User: The target is the molybdopterin synthase sulfur carrier subunit from a Rhodospirillaceae bacterium, a small protein that delivers sulfur for making the molybdenum cofactor. The sequence used may be just one domain of it. The binder is a nanobody, and both chains are numbered sequentially from the first residue shown.
Target sequence: MIKPKVRVVLANSLSRQYTGGKTDFEIEATRVRDILKALQGMFPGIREHLEEETAVSIDGMIYDDAYLQEVTASAEVFFIPKLDAG
Starting nanobody: QVQLVESGGGLVQAGGSLTLSCVASGRTSSIILMGWFRQAPGKEREFVAAISLISGRANYADSVKGRFTISRDDAKNTVYLQMNSLKPEETAVYYCAAISLDGDRVSRGFYHYWGQGTQVTVSS

The predicted pose of the binder on its target:
């Protein structure tokens, strides 16, 4: 059984810092935590930054506690720096 | 810097239709998502619909699904919200909003850029 693929987009500041400029990813996931795990595997250090410093948009809705939010096939998930980081 | 300007609001009878427009201007090339929110008197702002400027995929709040349609005209940097079968409880100020890859940090629950809002009043 194959997990659905979701589209993940990182803000330009995140992509410059962690991914060498790549902003768009296709990731197999059923929850946001799966996305975080996959990105951490590709780019060490990114998961803690995403968890602490970004807001998450899933299909246009912004979530404060996105970690366990479910994602569906072809969902679009955006990670964007948030104002209150700390 | 991105500016969003809404139009098309007004007074309509229950069961009627309206089309809202939102024109984006300024540094629009990095906009990846545009959407509509609404705020009724005494209530919190709520999500209505959004459209991806990357894929064209649209998403809707459950309360408007099947009655509202969001669409875009890429040549005009404009997003439309077609609202059909309007109900009195949908009286609200409707806001256009956008997310940019180059936008500054967001507050929780908010997009980067917001219009000033357009009033929709649905009379019974």
């Amino acid at each position: 059984m194959i997990k659905p693929k979701v589209r993940v987009v990182l803000a330009n500041s995140l992509s410059r810092q962690y991914t060498g400029g790549k902003t768009d990813f296709e990731i197999e996931a059923t929850r946001v935590r799966d996305i975080l795990k996959a990105l951490q595997g590709m780019f060490p250090g990114i998961r803690e930054h995403l968890e602490e410093e970004t807001a998450v948009s899933i299909d246009g809705m912004i979530y404060d506690d996105a970690y366990l939010q479910e994602v569906t096939a072809s969902a679009e998930v955006f990670f964007i720096p948030k104002l209150d980081a700390g | 810097q991105v500016q969003l300007v809404e139009s098309g609001g007004g007074l309509v009878q229950a069961g009627g239709s309206l089309t809202l427009s939102c024109v984006a201007s300024g540094r629009t090339s990095s906009i990846i998502l545009m959407g509509w929110f609404r705020q009724a008197p005494g209530k919190e702002r709520e999500f209505v619909a959004a459209i991806s400027l990357i894929s064209g995929r649209a998403n809707y709040a459950d309360s408007v699904k099947g009655r509202f349609t969001i669409s875009r005209d890429d040549a005009k940097n404009t997003v439309y919200l077609q609202m059909n079968s309007l109900k009195p409880e949908e009286t609200a100020v409707y806001y256009c909003a956008a997310i940019s890859l180059d936008g500054d940090r967001v507050s929780r629950g908010f997009y980067h850029y917001w219009g000033q809002g357009t009033q929709v009043t649905v009379s019974s």
Which part of the target does the nanobody sit on, and how?

Reply: The site is mostly strand surface with neighbouring loops. Target residues V9, F78 and I80 offer greasy surface, and M61 and I62 add more. Around them lie polar or charged residues: R7, N12, D59, D64, E76 and K82. In the starting model, all three of the nanobody's variable loops take part. CDR1 places I32 and L33 near target F78, CDR2 uses S52 and S55 to hydrogen-bond target E76, and CDR3 runs from target N12 to P81 and L83. Every structure and every verdict here is computed, not measured, so whether any of these designs really binds is unknown.

User: Start in CDR3, with V to I at position 106. What does one extra carbon do?

Reply: The mutation is predicted to strengthen binding, so this candidate becomes the incumbent. V106 packs against target I80, and its backbone hydrogen-bonds with the backbones of target P81 and L83. I106 keeps all of that and also reaches target A55. The likely reason is simple: a slightly larger greasy side chain covers more of a greasy patch.

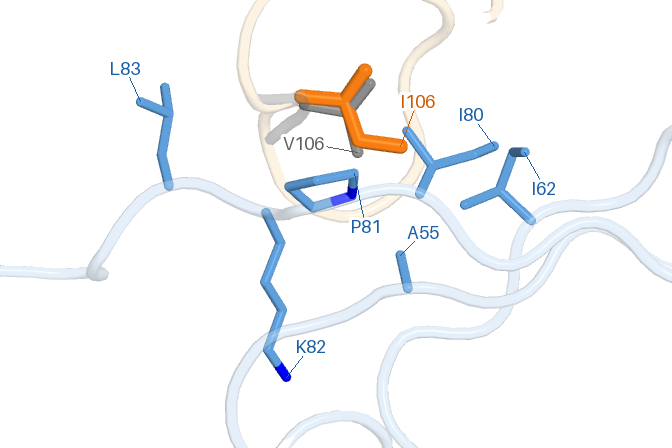
V to I at position 106, with the old side chain in gray, the new one in orange and target residues, including A55 and I80, in blue. Dashes in these pictures mark polar contacts in a single prediction; only those that persist from model to model count as bonds in the text.

User: Next, L to T at position 101, also in CDR3. Does a smaller, more polar side chain suit that spot?

Reply: By the score it is inferior, and L101 stays. The hydrogen bond between the backbones of residue 101 and target N12 survives. T101 even adds a side-chain hydrogen bond to N12 and touches target F78. The added contacts evidently don't settle the matter; perhaps T simply offers too little greasy surface here.

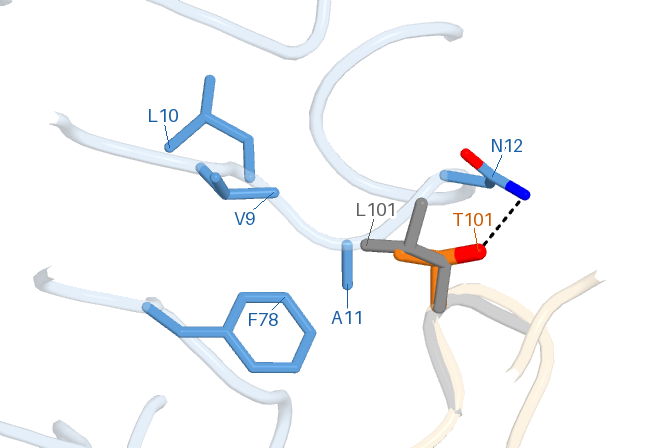
L to T at position 101, beside target V9, N12 and F78.

User: At the far end of CDR3, what about Y to W at position 111, one aromatic for another?

Reply: That weakens predicted binding, so the incumbent is unchanged. Y111 hydrogen-bonds to the backbone of target G60 and packs on target I62. W111 keeps the I62 contact but loses the hydrogen bond, a loss that probably outweighs any benefit from a larger ring system.

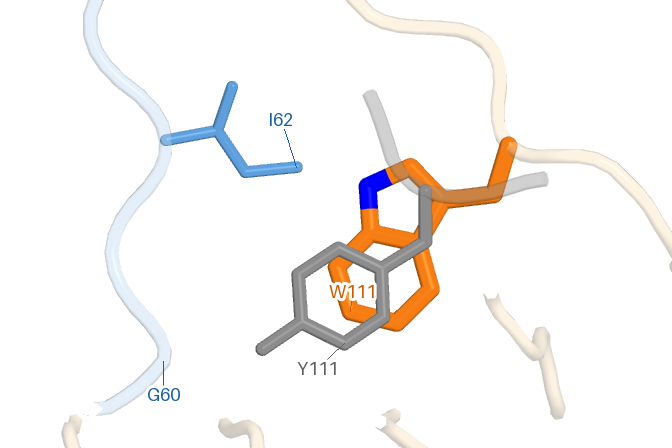
Y to W at position 111, facing target G60 and I62.

User: Back to position 106, now I to W. If a little more bulk is possible there, is a lot more?

Reply: No: this candidate is inferior by the score, and I106 remains. I106 packs on target A55 and I80 and pairs its backbone with P81 and L83, whereas W106 makes only slight contact with L83. Nearby, R105 loses its packing on target P81 and K82, and in CDR2 I54 loses F78. A new hydrogen bond from N59 to the backbone of target D59 doesn't make up for this. W is probably too large for the space I106 occupies.

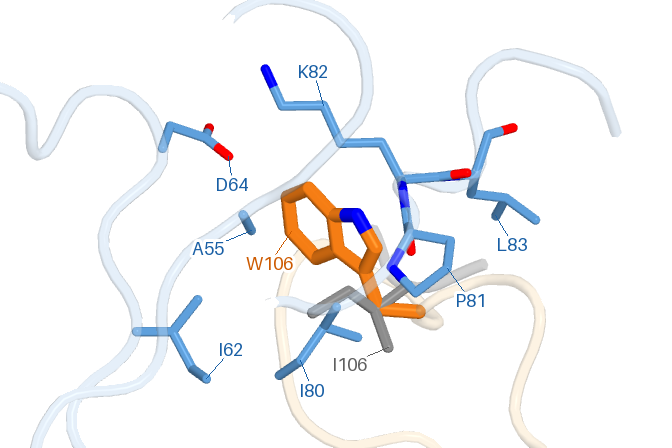
I to W at position 106, with target A55, I80, P81 and L83 among the residues drawn.

User: Then D to T at position 102, in CDR3. Both are polar, but the charge goes.

Reply: The prediction is weaker binding, and D102 is kept. D102 hydrogen-bonds to target N12; T102 comes near the same residue without making that bond. The lost hydrogen bond is the likeliest cause, so being polar is apparently not enough here.

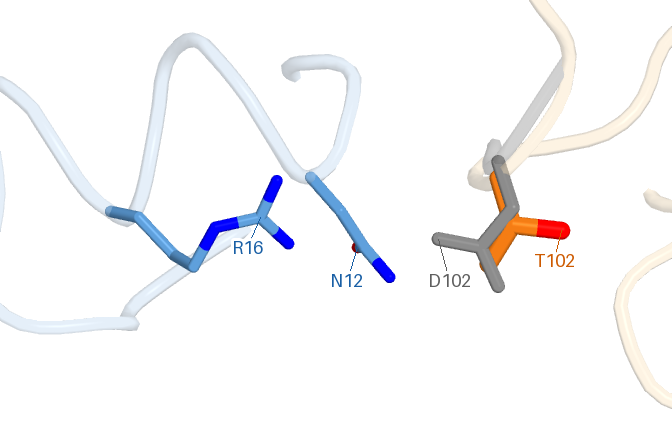
D to T at position 102, near target N12 and R16.

User: Move to CDR1, with I to V at position 32. That trims a carbon from a greasy side chain.

Reply: This one is superior by the score, and V32 joins I106 in the new incumbent. The contacts don't show why. Both I32 and V32 pack on target F78, and the neighbouring L33 actually loses its own contact with F78. All that can be said is that the smaller side chain still covers the aromatic ring.

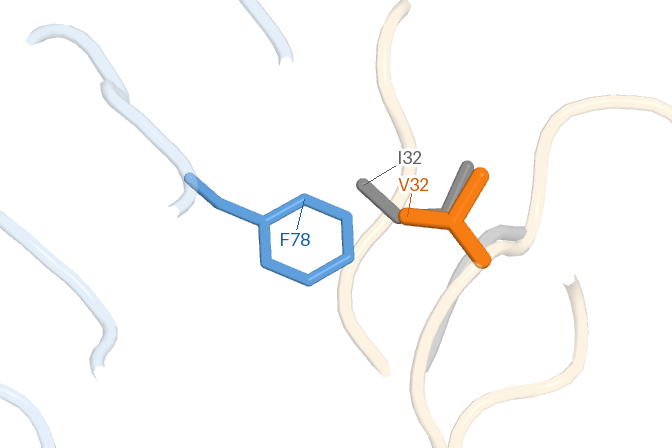
I to V at position 32, against target F78.

User: Now a pair: V back to I at position 32, together with R to K at position 57 in CDR2. What happens?

Reply: Together they are predicted to weaken binding, and neither is carried forward. I32 still packs on target F78, and L33 regains its contact there. K57 keeps R57's salt bridge with target D59 and adds a hydrogen bond to the backbone of S74. Nothing listed is lost, so the contacts leave the result unexplained. The return to I32 undoes a change that had scored well, which fits the drop, but the share due to K57 can't be separated.

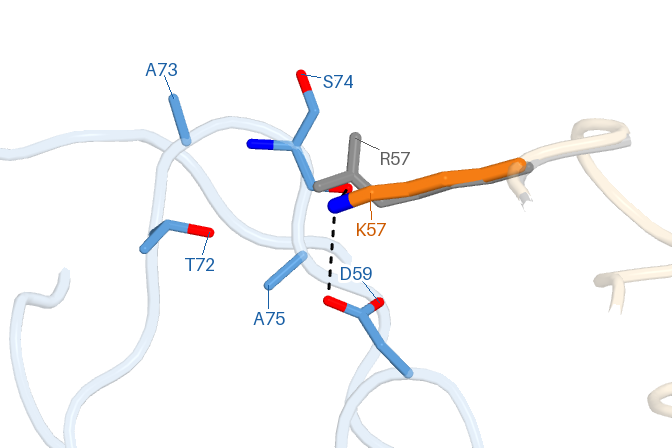
R to K at position 57, near target D59 and S74.

User: At position 101 again, what about L to D, a negative charge in CDR3?

Reply: It is far inferior by the score, and L101 stays. L101 packs on target V9 and A11 while its backbone pairs with that of N12. With D101, the model no longer places the residue's contacts with any confidence. A charged side chain is probably a poor match for the greasy surface of V9 and A11.

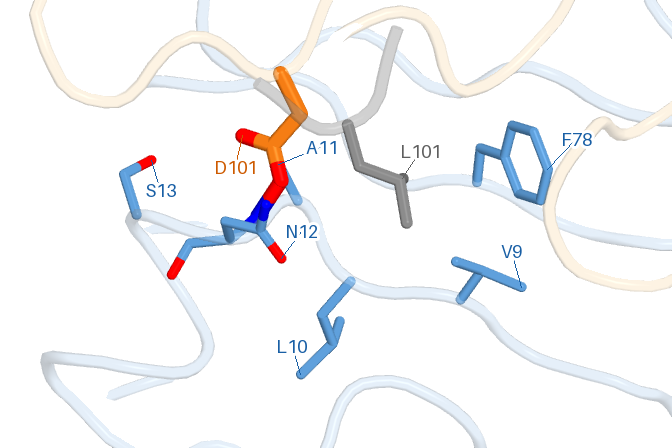
L to D at position 101, with target V9, A11 and N12 among the residues drawn.

User: In CDR2, S to R at position 55 would put a long, positive side chain near target E76. Does the opposite charge help?

Reply: Predicted binding weakens, so S55 is retained. S55 hydrogen-bonds to target E76. R55 packs on E76 instead, but it also lies against target R7, another positive charge. Repulsion between the two arginines may cancel whatever attraction E76 provides.

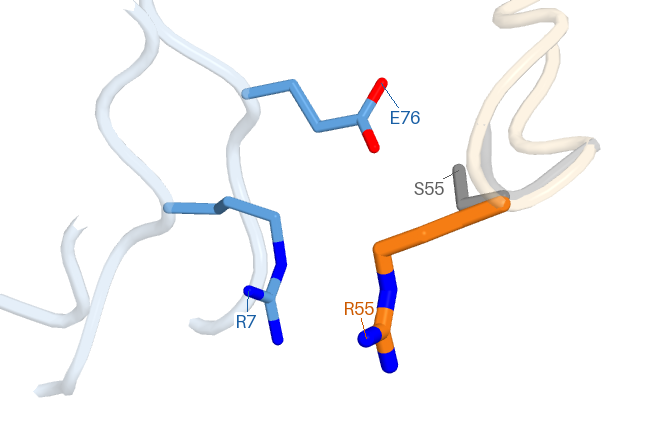
S to R at position 55, between target R7 and E76.

User: Position 106 once more, this time I back to V. Is the isoleucine still worth having now that V32 is in place?

Reply: Apparently so, since the reversal is inferior by the score. V106 keeps target I80 and the backbone hydrogen bonds with P81 and L83, but gives up A55. That is the first swap in reverse, and the same inference holds: the missing carbon costs greasy contact.

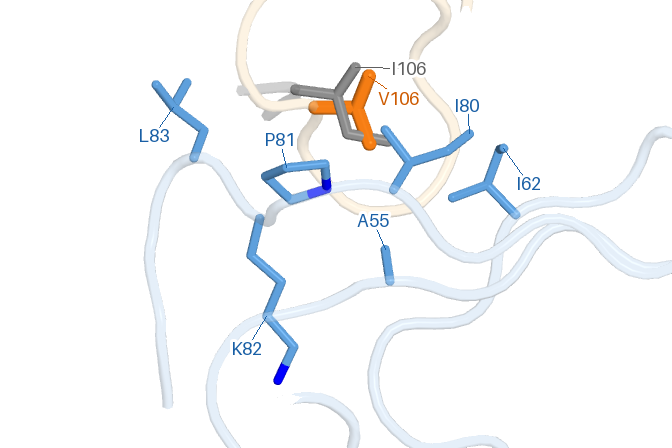
I to V at position 106, beside target A55 and I80.

User: Then F to G at position 110, in CDR3. That removes an entire aromatic ring.

Reply: The candidate is superior by the score, and G110 enters the incumbent. F110 has no steady contact with the target, so little is given up at the interface, and G110 only brushes target I62. Elsewhere, I106 gains packing on target K82. Whether that small gain accounts for the improvement is unclear.

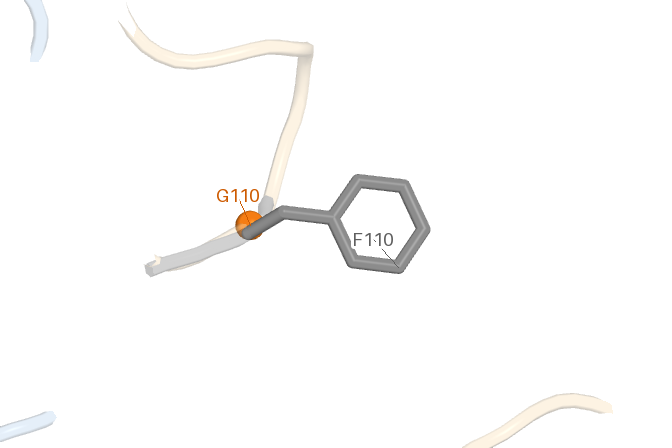
F to G at position 110, where no target residue is close enough to be drawn.

User: With G110 in place, try I to L at position 106. The size is the same, only the branching differs.

Reply: It is far inferior by the score, so I106 holds. L106 keeps target K82 but loses A55, I80 and both backbone hydrogen bonds, with P81 and L83. R105 also drops P81 and K82. New contacts appear, including a salt bridge from D102 to target R16, yet they don't compensate. Shape seems to matter here as well as greasiness.

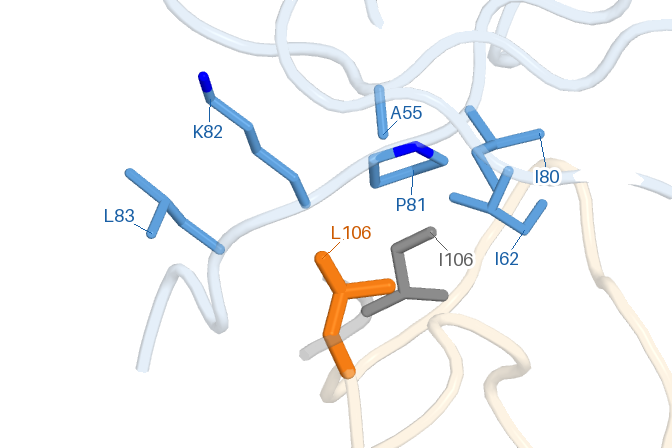
I to L at position 106, with target A55, I80, P81, K82 and L83 among the residues drawn.

User: And I to Q at position 106, swapping grease for a polar side chain?

Reply: Binding is predicted to weaken greatly, and the mutation is dropped. Q106 keeps no steady contact with the target, so the packing on A55, I80 and K82 and the backbone pairing all vanish. R105 again loses P81 and K82, while L33 touches F78 and L101 touches A11. A polar side chain probably gains little from the greasy surface of A55 and I80.

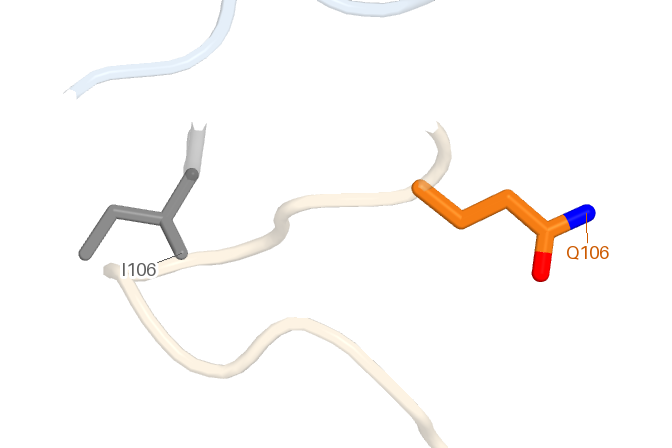
I to Q at position 106, with the old binder laid onto the new pose.

User: Still in CDR3, R to Y at position 108. Does that arginine do anything an aromatic couldn't?

Reply: The score falls far below the incumbent's, so R108 stays. Its own contact is modest, a light touch on target D64, and Y108 has no steady contact at all. Losses also appear nearby: D102 no longer packs on N12, nor R105 on P81 and K82. Losing a positive charge close to the acidic D64 may contribute, though so slight a contact hardly explains so large a drop.

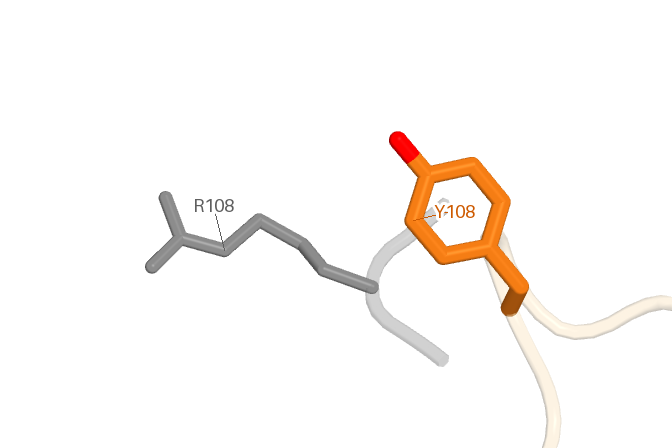
R to Y at position 108, with the old binder laid onto the new pose.

User: I to V at position 106 again, now that G110 is present. Does the new background change the answer?

Reply: The direction is the same, but the predicted loss is now large. V106 keeps target I80, K82 and the backbone hydrogen bonds, and again misses A55. This time R57 also loses its packing on target S74 and its hydrogen bond to that residue's backbone, while L101 gains A11. Less greasy contact remains the plausible reason, though it doesn't explain why the penalty has grown.

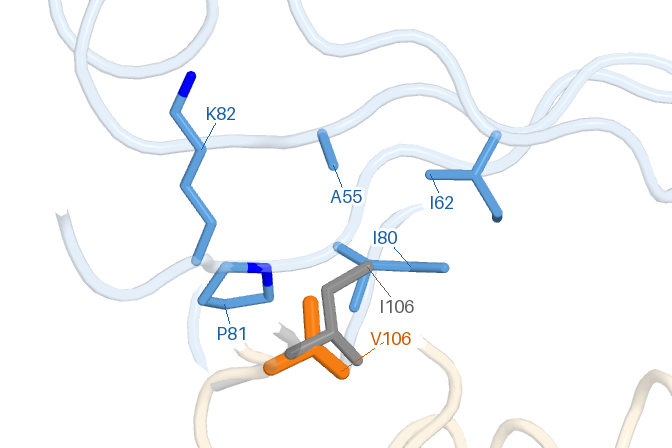
I to V at position 106 in the G110 background, with target A55, I80 and K82 among the residues drawn.

User: Another pair: I to L at position 54 in CDR2 and S to R at position 107 in CDR3. How do they do together?

Reply: Together they are superior by the score, and both enter the incumbent. L54 keeps target R7 and F78 but gives up V9. R107 packs on target L83, which S107 only grazes. N59 gains a hydrogen bond to the backbone of D59, while D102 loses its packing on N12. R107's longer side chain plausibly helps it cover L83, but the two were never tried apart, so neither can claim the gain.

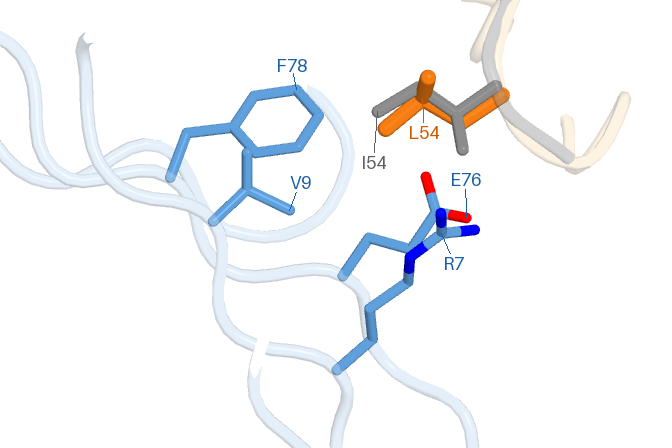
I to L at position 54, near target R7, V9 and F78.

User: Next, G to L at position 109 with Y to N at position 111, both in CDR3. What does that pair do?

Reply: They are predicted to weaken binding severely, and both are rejected. The whole pose shifts. L109 packs on target A11, L14 and E53, but N111 loses Y111's hydrogen bond to the backbone of G60 and its packing on I62. R105 lets go of P81, K82 and L83. Losing the aromatic at 111 probably hurts, but the pair can't show how much of the damage comes from L109.

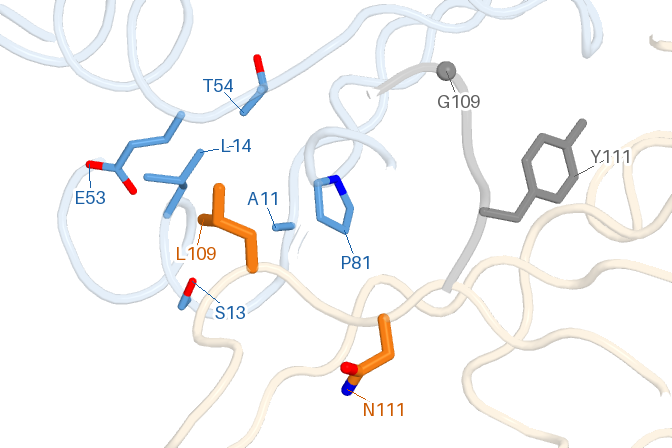
G to L at position 109 and Y to N at position 111, with the old binder laid onto the new pose and target A11, L14, E53 and P81 among the residues drawn.

User: Last, R to Q at position 57, which takes the charge out of that CDR2 site.

Reply: The score is essentially level, so the incumbent keeps R57. R57 packs on target D59 and forms a salt bridge with it. Q57 gives that up for a hydrogen bond to the backbone of S74, and N59 loses its hydrogen bond to the backbone of D59. The new bond may offset part of the loss; either way, the salt bridge doesn't look decisive.

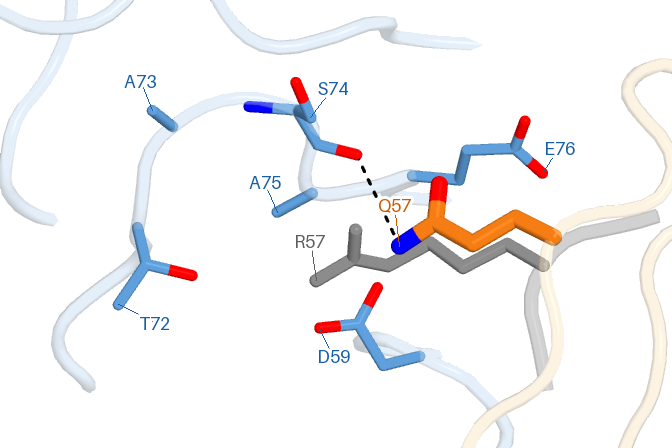
R to Q at position 57, with target D59 and S74 among the residues drawn.

User: So which design ends up on top?

Reply: The best is the candidate that introduced L54 and R107, which also carries V32, I106 and G110. It is predicted to bind far more strongly than the starting nanobody, and the model is confident about its interface.
Final nanobody: QVQLVESGGGLVQAGGSLTLSCVASGRTSSIVLMGWFRQAPGKEREFVAAISLLSGRANYADSVKGRFTISRDDAKNTVYLQMNSLKPEETAVYYCAAISLDGDRIRRGGYHYWGQGTQVTVSS

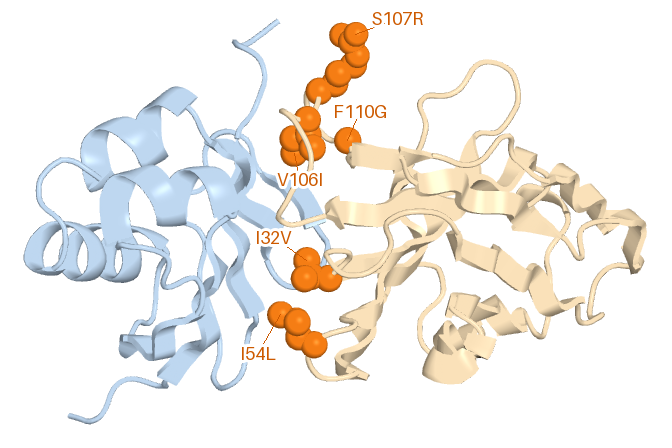
The whole final complex, with the target in pale blue, the binder in pale orange and the side chains that differ from the start as orange spheres.

User: What, then, does this target want from a binder?

Reply: The predictions favor a CDR3 that lies along the target's edge, with isoleucine at 106 as its clearest requirement. It packs on target A55, I80 and K82 while its backbone pairs with P81 and L83. V, L, W and Q all score worse there, so the advice is a greasy side chain of that particular size and shape.

Position 101 favors leucine against target V9: T is worse and D much worse, even though T gains a hydrogen bond. Position 102 favors an aspartate that can hydrogen-bond target N12. Position 111 favors tyrosine, which combines packing on I62 with a hydrogen bond to the backbone of G60; W loses that bond, and N fails in a pair with L109. Arginine is preferred over tyrosine at 108, near target D64, and glycine over phenylalanine at 110, though the contacts explain neither fully.

In CDR1, V32 is favored over I32 against target F78, for reasons the contacts don't reveal. In CDR2, a small hydroxyl side chain at 55 suits target E76, while arginine there meets the like charge of R7. Position 57 is more tolerant: R and Q score alike, and K was tried only alongside I32. L54 and R107 are favored as a pair, with their separate worth unknown.

What to avoid, on these predictions, is polarity or excess bulk at 106, a charge at 101, and any change that costs 111 its hydrogen bond. A new contact is not a gain in itself: several losing candidates made fresh ones while giving up others that seem to matter more.